# Reading a nanobody's interface with a cyclophilin-like domain

The starting design is a 125-residue nanobody modelled against strands and loops of a cyclophilin-like domain-containing protein from the Terrabacteria group.

Starting design: QVQLVESGGGLVQAGGSLRLSCAASGSTDRLFRMGWYRQAPGKQRELVAAIMSRGKTKYADSVKGRFTISRGNAKNTVYLQMNSLSVEDTAVYYCAALEYGSGYYASDEDDYDYWGQGTQVTVSS

Target: MRLRVVIGDTTLTGRLFDNATARDLASQLPMTLTFGDLHGVEKGAPLPRKLSVDGMPAGDDPQVGDLGYWAPDGNLVLYYGDVAYWNGIMRIGHLDGDMDALATLSGDFSATVELVG

Structure prediction before any mutation:
């Protein structure tokens, strides 16, 4: 299942994994969300409701480029740095290419997340 | 709950060195980032150096090459080695710590969960 994240004139593309959390997110797309930054390693945005975590592990150590879900607060996350393992991280997809476009964004930004095709 | 205690501040001549220590105690298992900030009279508090849980560091341009942040052992201690000090380094130095997932994404990267009381560093000419 393909998705894109549109930030002004920039479009990031990727895929959702086949898991319950990713399917729950997909059922609500498209969305426009406001993302903030966590110290140069991730961009995160609160979702309007929490997602299912059925069958998901307790946590994960996400890779650069992963799309994730921070279960305790209900946040959609774009990982672009090394955050280590934390309980509550759900890996739900992966963005194509390098994350330089995310790394150069400063401050909060609005982005539209949508399925492709 | 985390408490931060700074030590190692004092008076030093220009060109000299000091080493600051910050000891974190309490529920420290979720600390994601620790850093040193400073505030001179009449100025805004500014980042000096920060270190992430896996050891990646960041420095203000004004201290790069002169200051080194490092991590101690399992006591969650962070050090700031300050070399080649000048009068412009005179300030109160604060330790700060941030937990992963502390409830929101701050628009200000200087927004931390815990702050120490500060330690005065005075550089005489």
């Amino acid at each position: 299942m393909r998705l894109r994240v549109v930030i002004g004139d920039t479009t990031l593309t990727g895929r959702l994994f086949d898991n319950a959390t990713a399917r729950d997110l997909a059922s609500q797309l498209p969305m426009t969300l406001t993302f903030g930054d966590l110290h140069g390693v991730e961009k995160g945005a609160p979702l309007p409701r929490k997602l299912s975590v059925d069958g998901m592990p307790a946590g994960d150590d996400p890779q650069v480029g992963d799309l994730g879900y921070w279960a305790p607060d209900g946040n959609l996350v774009l990982y672009y740095g090394d955050v280590a393992y934390w309980n509550g991280i759900m890996r739900i997809g992966h963005l194509d290419g390098d994350m330089d476009a995310l790394a150069t964004l400063s401050g909060d930004f609005s982005a539209t997340v949508e399925l492709v095709g | 709950q985390v408490q931060l205690v700074e030590s190692g501040g004092g008076l030093v001549q220009a060109g000299g060195s000091l080493r600051l220590s910050c000891a974190a105690s309490g529920s420290t298992d979720r600390l994601f980032r620790m850093g040193w900030y400073r505030q001179a009279p009449g100025k805004q508090r500014e980042l000096v150096a920060a270190i992430m849980s896996r050891g990646k560091t960041k420095y203000a341009d004004s201290v790069k090459g002169r200051f080194t942040i490092s991590r101690g052992n399992a006591k969650n201690t962070v050090y700031l080695q300050m070399n080649s000090l000048s009068v412009e380094d005179t300030a109160v130095y604060y330790c700060a710590a941030l937990e992963y997932g502390s409830g929101y994404y701050a628009s200000d990267e200087d927004d931390y969960d815990y702050w120490g009381q500060g330690t005065q560093v005075t550089v005489s000419s």

Numbering runs sequentially along each chain, without an antibody scheme. In CDR1, Phe32 rests against target Leu38, Val41 and Trp86. In CDR2, Arg54 forms salt bridges with target Asp61 and Asp82. In CDR3, Tyr100 and Tyr105 hydrogen-bond to target Glu42. All structures and outcomes here come from computation, with nothing measured by assay.

## Trial 1: A106D

Q: Binder Ala106, in CDR3, grazes target Asp37. What is the expected affinity change for A106D?

A: None to speak of, so the start remains the running best. Asp106 makes a backbone-to-backbone hydrogen bond with target Asp37, apparently adding little.

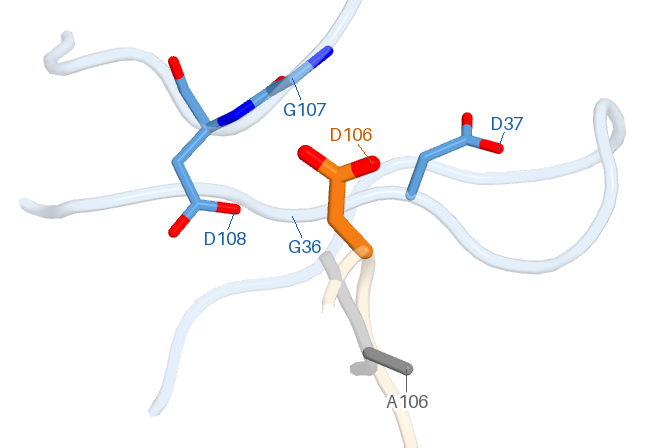
A106D near target Gly36, Asp37, Gly107 and Asp108, with the old side chain gray, the new orange and the target blue. These views use one predicted model apiece and draw its polar contacts as dashes; a bond that most other predictions lack is treated as absent in the text.

## Trial 2: R33V

Q: Binder Arg33, in CDR1, lies against target His39 and hydrogen-bonds to it. Is R33V likely to make the binder stickier?

A: Yes, likely stickier, and the change is kept. Val33 still meets His39, while binder Leu98 leaves it and binder Lys56 bonds to the target's Gly40 backbone. A compact side chain may let the neighbourhood settle better.

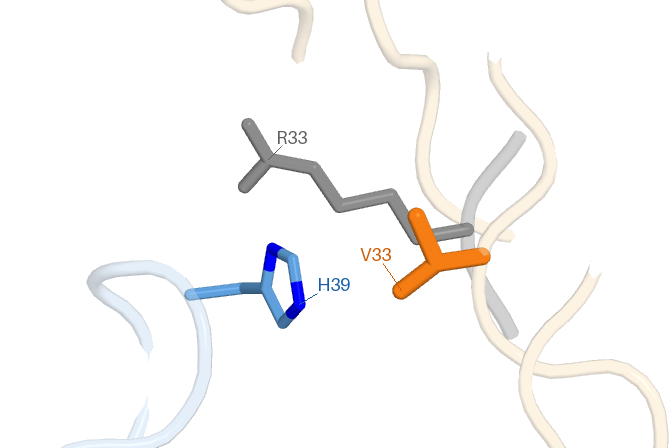
R33V beside target His39.

## Trial 3: A106D

Q: Binder Ala106 now has no lasting target contact. Is A106D expected to keep, gain or lose binding here?

A: Likely to keep it, and the running best stands. Aspartate finds no steady partner either, and binder Lys56 loses its bond to target Gly40.

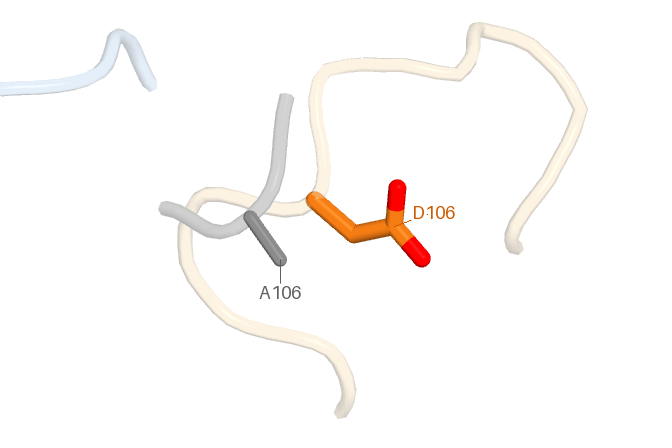
A106D, with no target residue near enough to draw.

## Trial 4: S53V

Q: Binder Ser53, in CDR2, brushes target Val83, Ala84 and Trp86. Should I expect S53V to boost binding?

A: Yes, a boost is likely, and the change carries forward. Val53 makes the same light contacts, so they offer no clear explanation, though valine may suit these nonpolar neighbours better.

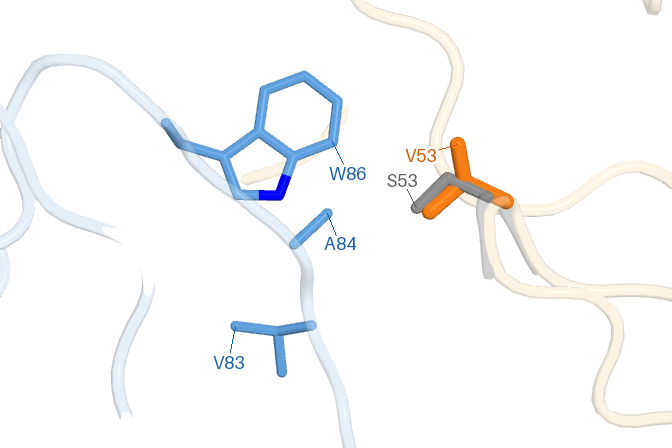
S53V beside target Val83, Ala84 and Trp86.

## Trial 5: D29L

Q: Binder Asp29, in CDR1, only skims target Trp86. How is D29L expected to affect affinity?

A: A large decrease is predicted, and the change is dropped. The variant cannot be placed reliably, so contacts give no explanation.

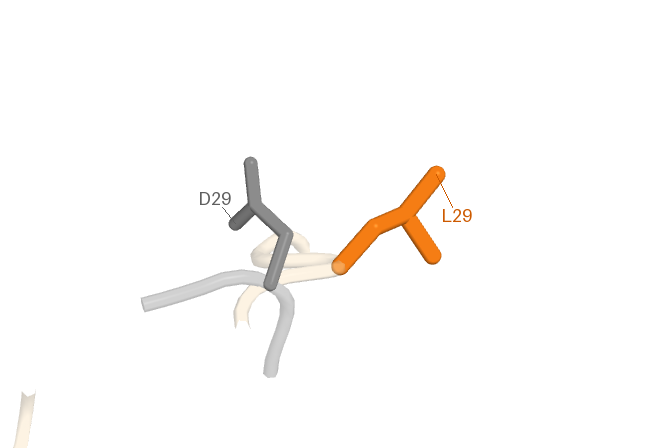
D29L laid onto the earlier pose, with no target residue near enough to draw.

## Trial 6: F32W

Q: Binder Phe32 nestles among target Leu38, Val41, Val83 and Trp86. Is F32W likely to tighten binding?

A: No, binding is likely much weaker, so Phe32 stays. Trp32 trades target Val83 for His39, and binder Tyr100 loses target Leu38. The larger ring probably crowds this hydrophobic patch.

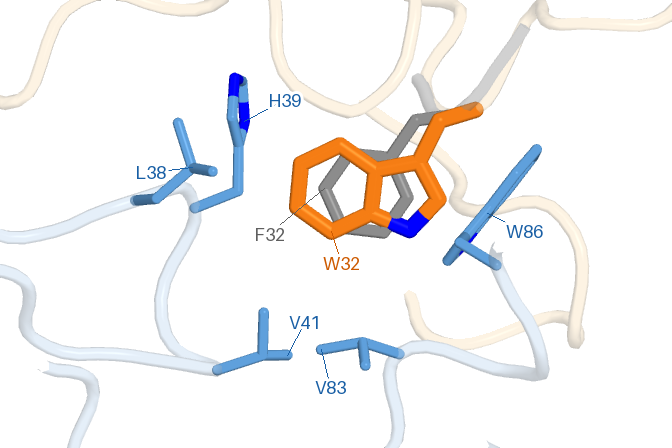
F32W among target Leu38, His39, Val41, Val83 and Trp86.

## Trial 7: A106V

Q: Binder Ala106 lightly touches target Asp37 and Asp108. Would A106V be expected to keep, gain or lose binding?

A: Likely to lose binding, so it is discarded. Val106 has no steady partner. Binder Tyr104 takes over target Leu38 from binder Tyr105 and bonds to target Glu42, while binder Tyr100 bonds to target Tyr79. Valine's branching may shift the loop unfavorably.

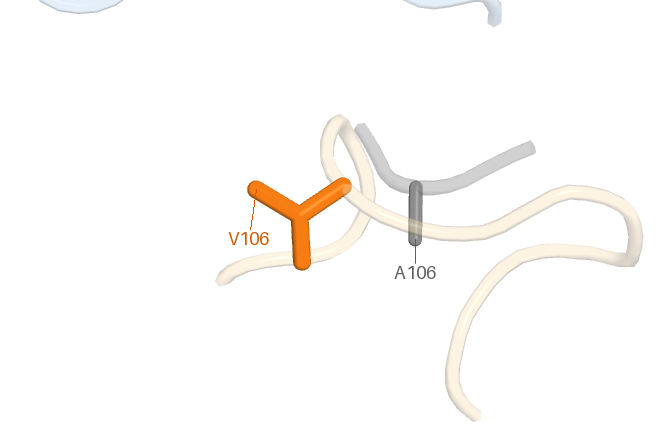
A106V, with no target residue within drawing range.

## Trial 8: Y100F

Q: Binder Tyr100 contacts target Leu38, Glu42, Trp70, Trp86 and Ile89, hydrogen-bonding to Glu42. Should I expect Y100F to boost binding?

A: No, expect a decline, and Tyr100 stays. Phe100 keeps the hydrophobic contacts but loses Glu42, suggesting that the hydroxyl matters.

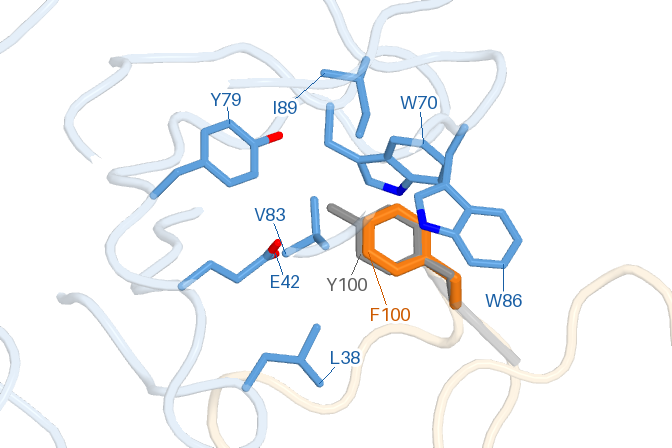
Y100F among target Leu38, Glu42, Trp70, Tyr79, Val83, Trp86 and Ile89.

## Trial 9: L31H and K56L

Q: Binder Leu31, in CDR1, grazes target Trp86, and binder Lys56, in CDR2, bonds to the target's Gly40 backbone. What affinity change is expected from L31H with K56L?

A: A large decrease, and neither is kept. No dependable pose emerges. Leucine cannot make lysine's side-chain hydrogen bond, but either change could be responsible.

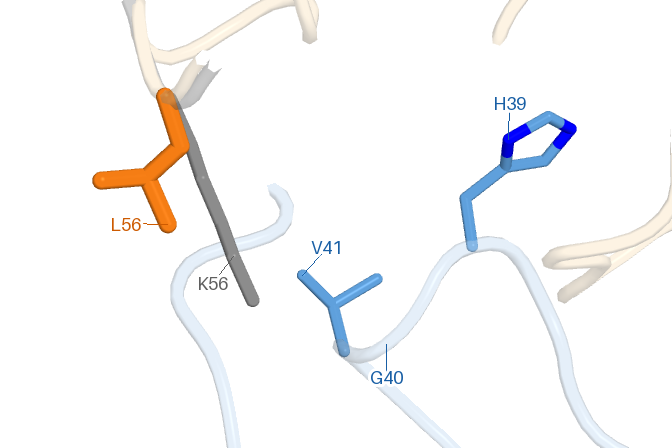
K56L laid onto the earlier pose, near target His39, Gly40 and Val41.

## Trial 10: Y105I

Q: Binder Tyr105 lies across target Gly36, Leu38, Glu42, Gly44 and Asn75, hydrogen-bonding to Glu42. Is Y105I likely to make the binder stickier?

A: No, likely less sticky, so Tyr105 remains. Ile105 merely brushes target Asp37. Binder Tyr104 picks up target Leu38 and Glu42, and binder Tyr100 bonds to target Tyr79, apparently without making up for the lost ring and hydroxyl.

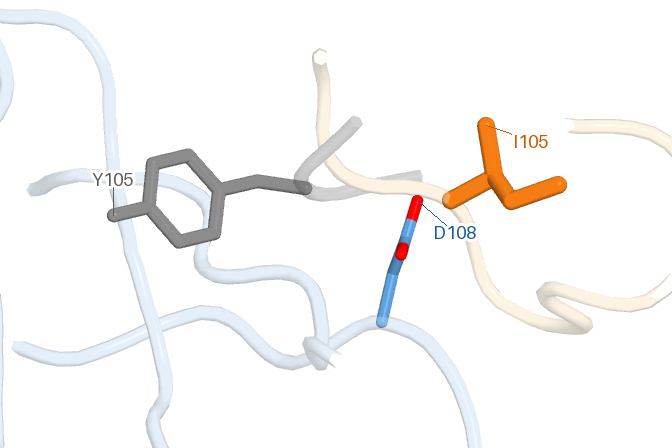
Y105I near target Asp108, with the old binder laid onto the new pose.

## Trial 11: F32V

Q: Binder Phe32 meets target Leu38, Val41, Val83 and Trp86. Is F32V expected to keep, gain or lose binding?

A: Likely to lose a great deal, and it is dropped. Val32 reaches only Trp86, although binder Tyr100 gains target Tyr79 and Val83. Valine seems too short to span the patch.

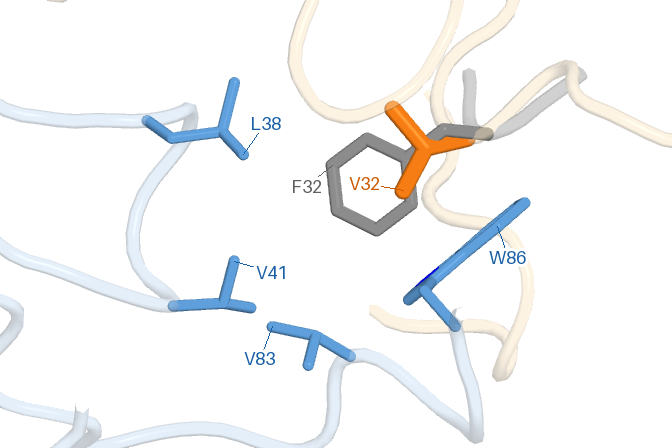
F32V beside target Leu38, Val41, Val83 and Trp86.

## Trial 12: F32S

Q: With binder Phe32 on that same hydrophobic patch, should I expect F32S to boost binding?

A: No, expect a decline, and Phe32 stays. Ser32 retains only target Trp86, probably leaving the patch underfilled. Binder Tyr100 again gains target Tyr79 and Val83, binder Tyr105 loses target Glu42, and binder Lys56 touches target Gly40 without hydrogen-bonding. The contacts do not explain why serine costs less than valine.

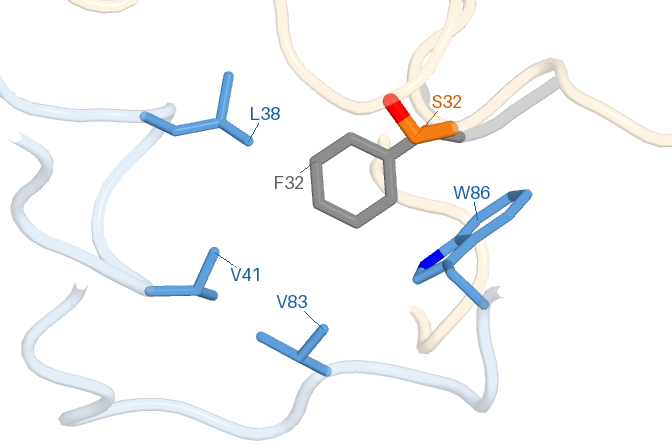
F32S beside target Leu38, Val41, Val83 and Trp86.

## Trial 13: F32V and M52Y

Q: Binder Phe32 covers its patch, while binder Met52, in CDR2, leans on target His39 and Val41. What is the expected affinity change for F32V with M52Y?

A: A large decrease, and both are dropped. The pose is uncertain. F32V alone is already very costly, so M52Y offers no evident rescue, and its own effect is unknown.

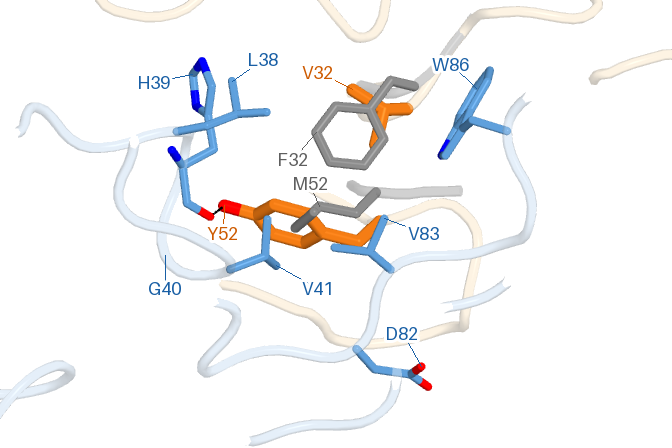
F32V and M52Y near target Leu38, His39, Gly40, Val41, Asp82, Val83 and Trp86.

## Trial 14: D29V

Q: Binder Asp29 just reaches target Trp86. Is D29V likely to make the binder stickier?

A: No, likely less sticky, so Asp29 stays. Val29 has no lasting contact, though binder Arg30 settles against Trp86. Since leucine also fares poorly, aspartate may support the loop's shape or suit an exposed position.

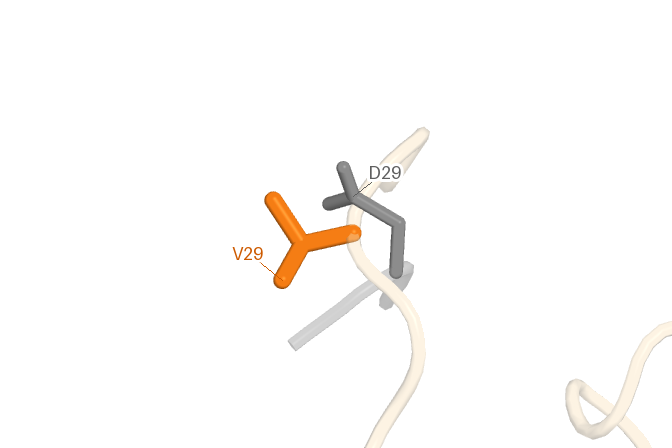
D29V, with no target residue near enough to draw.

## Trial 15: Y100T

Q: Binder Tyr100 sits among target Leu38, Trp70, Trp86 and Ile89 and bonds to target Glu42. Is Y100T expected to keep, gain or lose binding?

A: Likely to lose binding heavily, and it is discarded. The variant has no reliable placement. Phenylalanine's milder loss suggests that the ring matters as well as the hydroxyl.

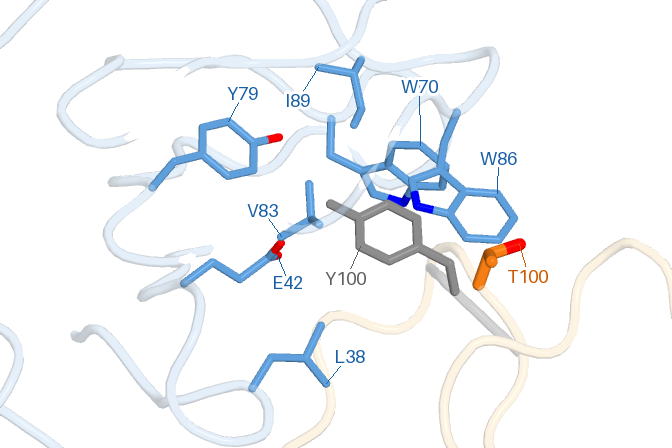
Y100T laid onto the earlier pose, among target Leu38, Glu42, Trp70, Tyr79, Val83, Trp86 and Ile89.

## Trial 16: M52S and A106D

Q: Binder Met52 rests on target His39 and Val41, and binder Ala106 skims target Asp37 and Asp108. Should I expect M52S with A106D to boost binding?

A: Yes, a boost is likely, and both join the running best. Ser52 and binder Lys56 make backbone hydrogen bonds with target His39, and Lys56 now lies against His39 and Val41. Asp106 only grazes target Asp108. Binder Arg54 loses its bridge to target Asp61, Lys56 its bond to target Gly40, and binder Tyr112 its His39 contact. Serine may make room for Lys56. A106D is neutral in earlier designs, but M52S is untested alone, so credit goes to the pair.

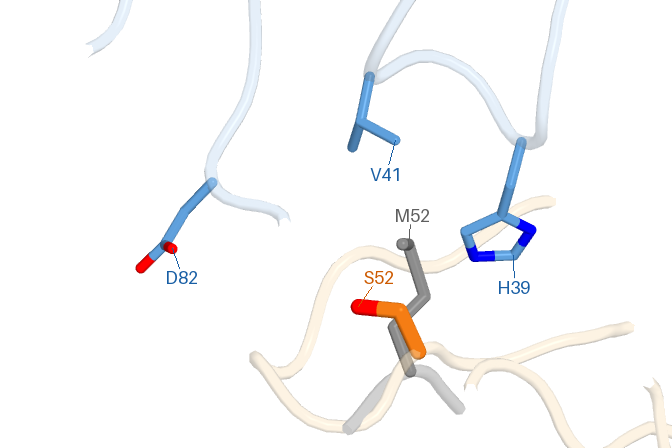
M52S near target His39, Val41 and Asp82.

## Trial 17: A50Q and R54H

Q: In CDR2, Ala50 brushes target His39, while Arg54 contacts target Ala84 and forms a salt bridge with target Asp82. What affinity change is expected from A50Q with R54H?

A: A large decrease, and neither is kept. No trustworthy pose results. Histidine may forfeit the salt bridge, or glutamine may crowd His39, but their effects cannot be separated.

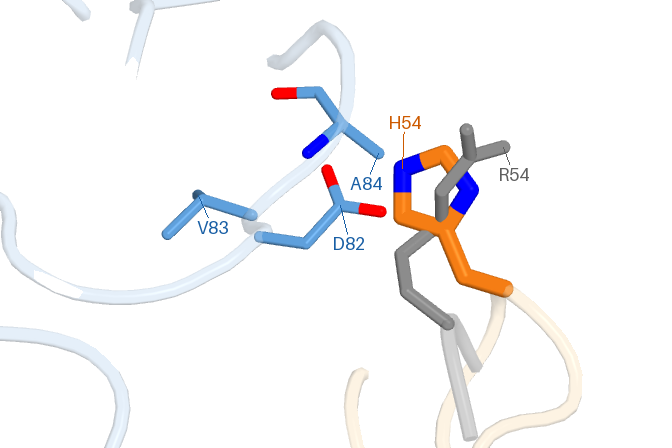
R54H beside target Asp82, Val83 and Ala84.

## What this target wants

The overall best carries R33V, M52S, S53V and A106D. It has a confidently modelled interface and is predicted to bind far better than the start.

Final design: QVQLVESGGGLVQAGGSLRLSCAASGSTDRLFVMGWYRQAPGKQRELVAAISVRGKTKYADSVKGRFTISRGNAKNTVYLQMNSLSVEDTAVYYCAALEYGSGYYDSDEDDYDYWGQGTQVTVSS

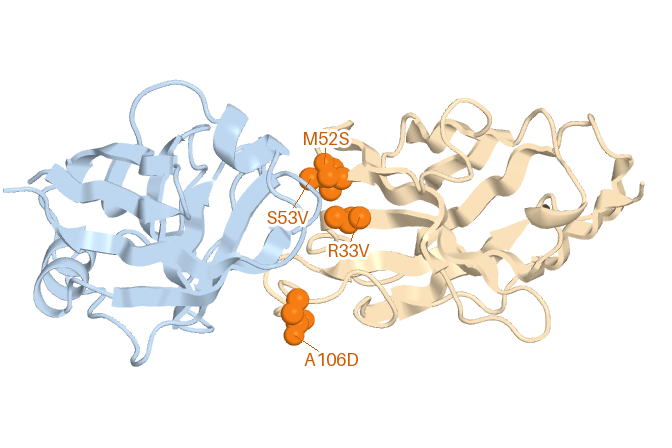
The final complex, with the target pale blue, the binder pale orange and the changed side chains as orange spheres.

The predictions favor an aromatic core on the binder. Phe32 fits the target's Leu38, Val41, Val83 and Trp86 patch. Tyr100 and Tyr105 combine ring contacts with hydrogen bonds to target Glu42, and Tyr100 also bonds to target Tyr79.

Around target His39, they favor compact binder residues, Val33 and Ser52 (the latter tested alongside Asp106), with Lys56 reaching in. They also favor nonpolar Val53, and the best design retains positively charged Arg54 opposite target Asp82.

They disfavor enlarging or shrinking binder Phe32, replacing Tyr100 or Tyr105, and putting leucine or valine at position 29 or valine at 106. The pairs L31H with K56L and A50Q with R54H are also predicted to be costly.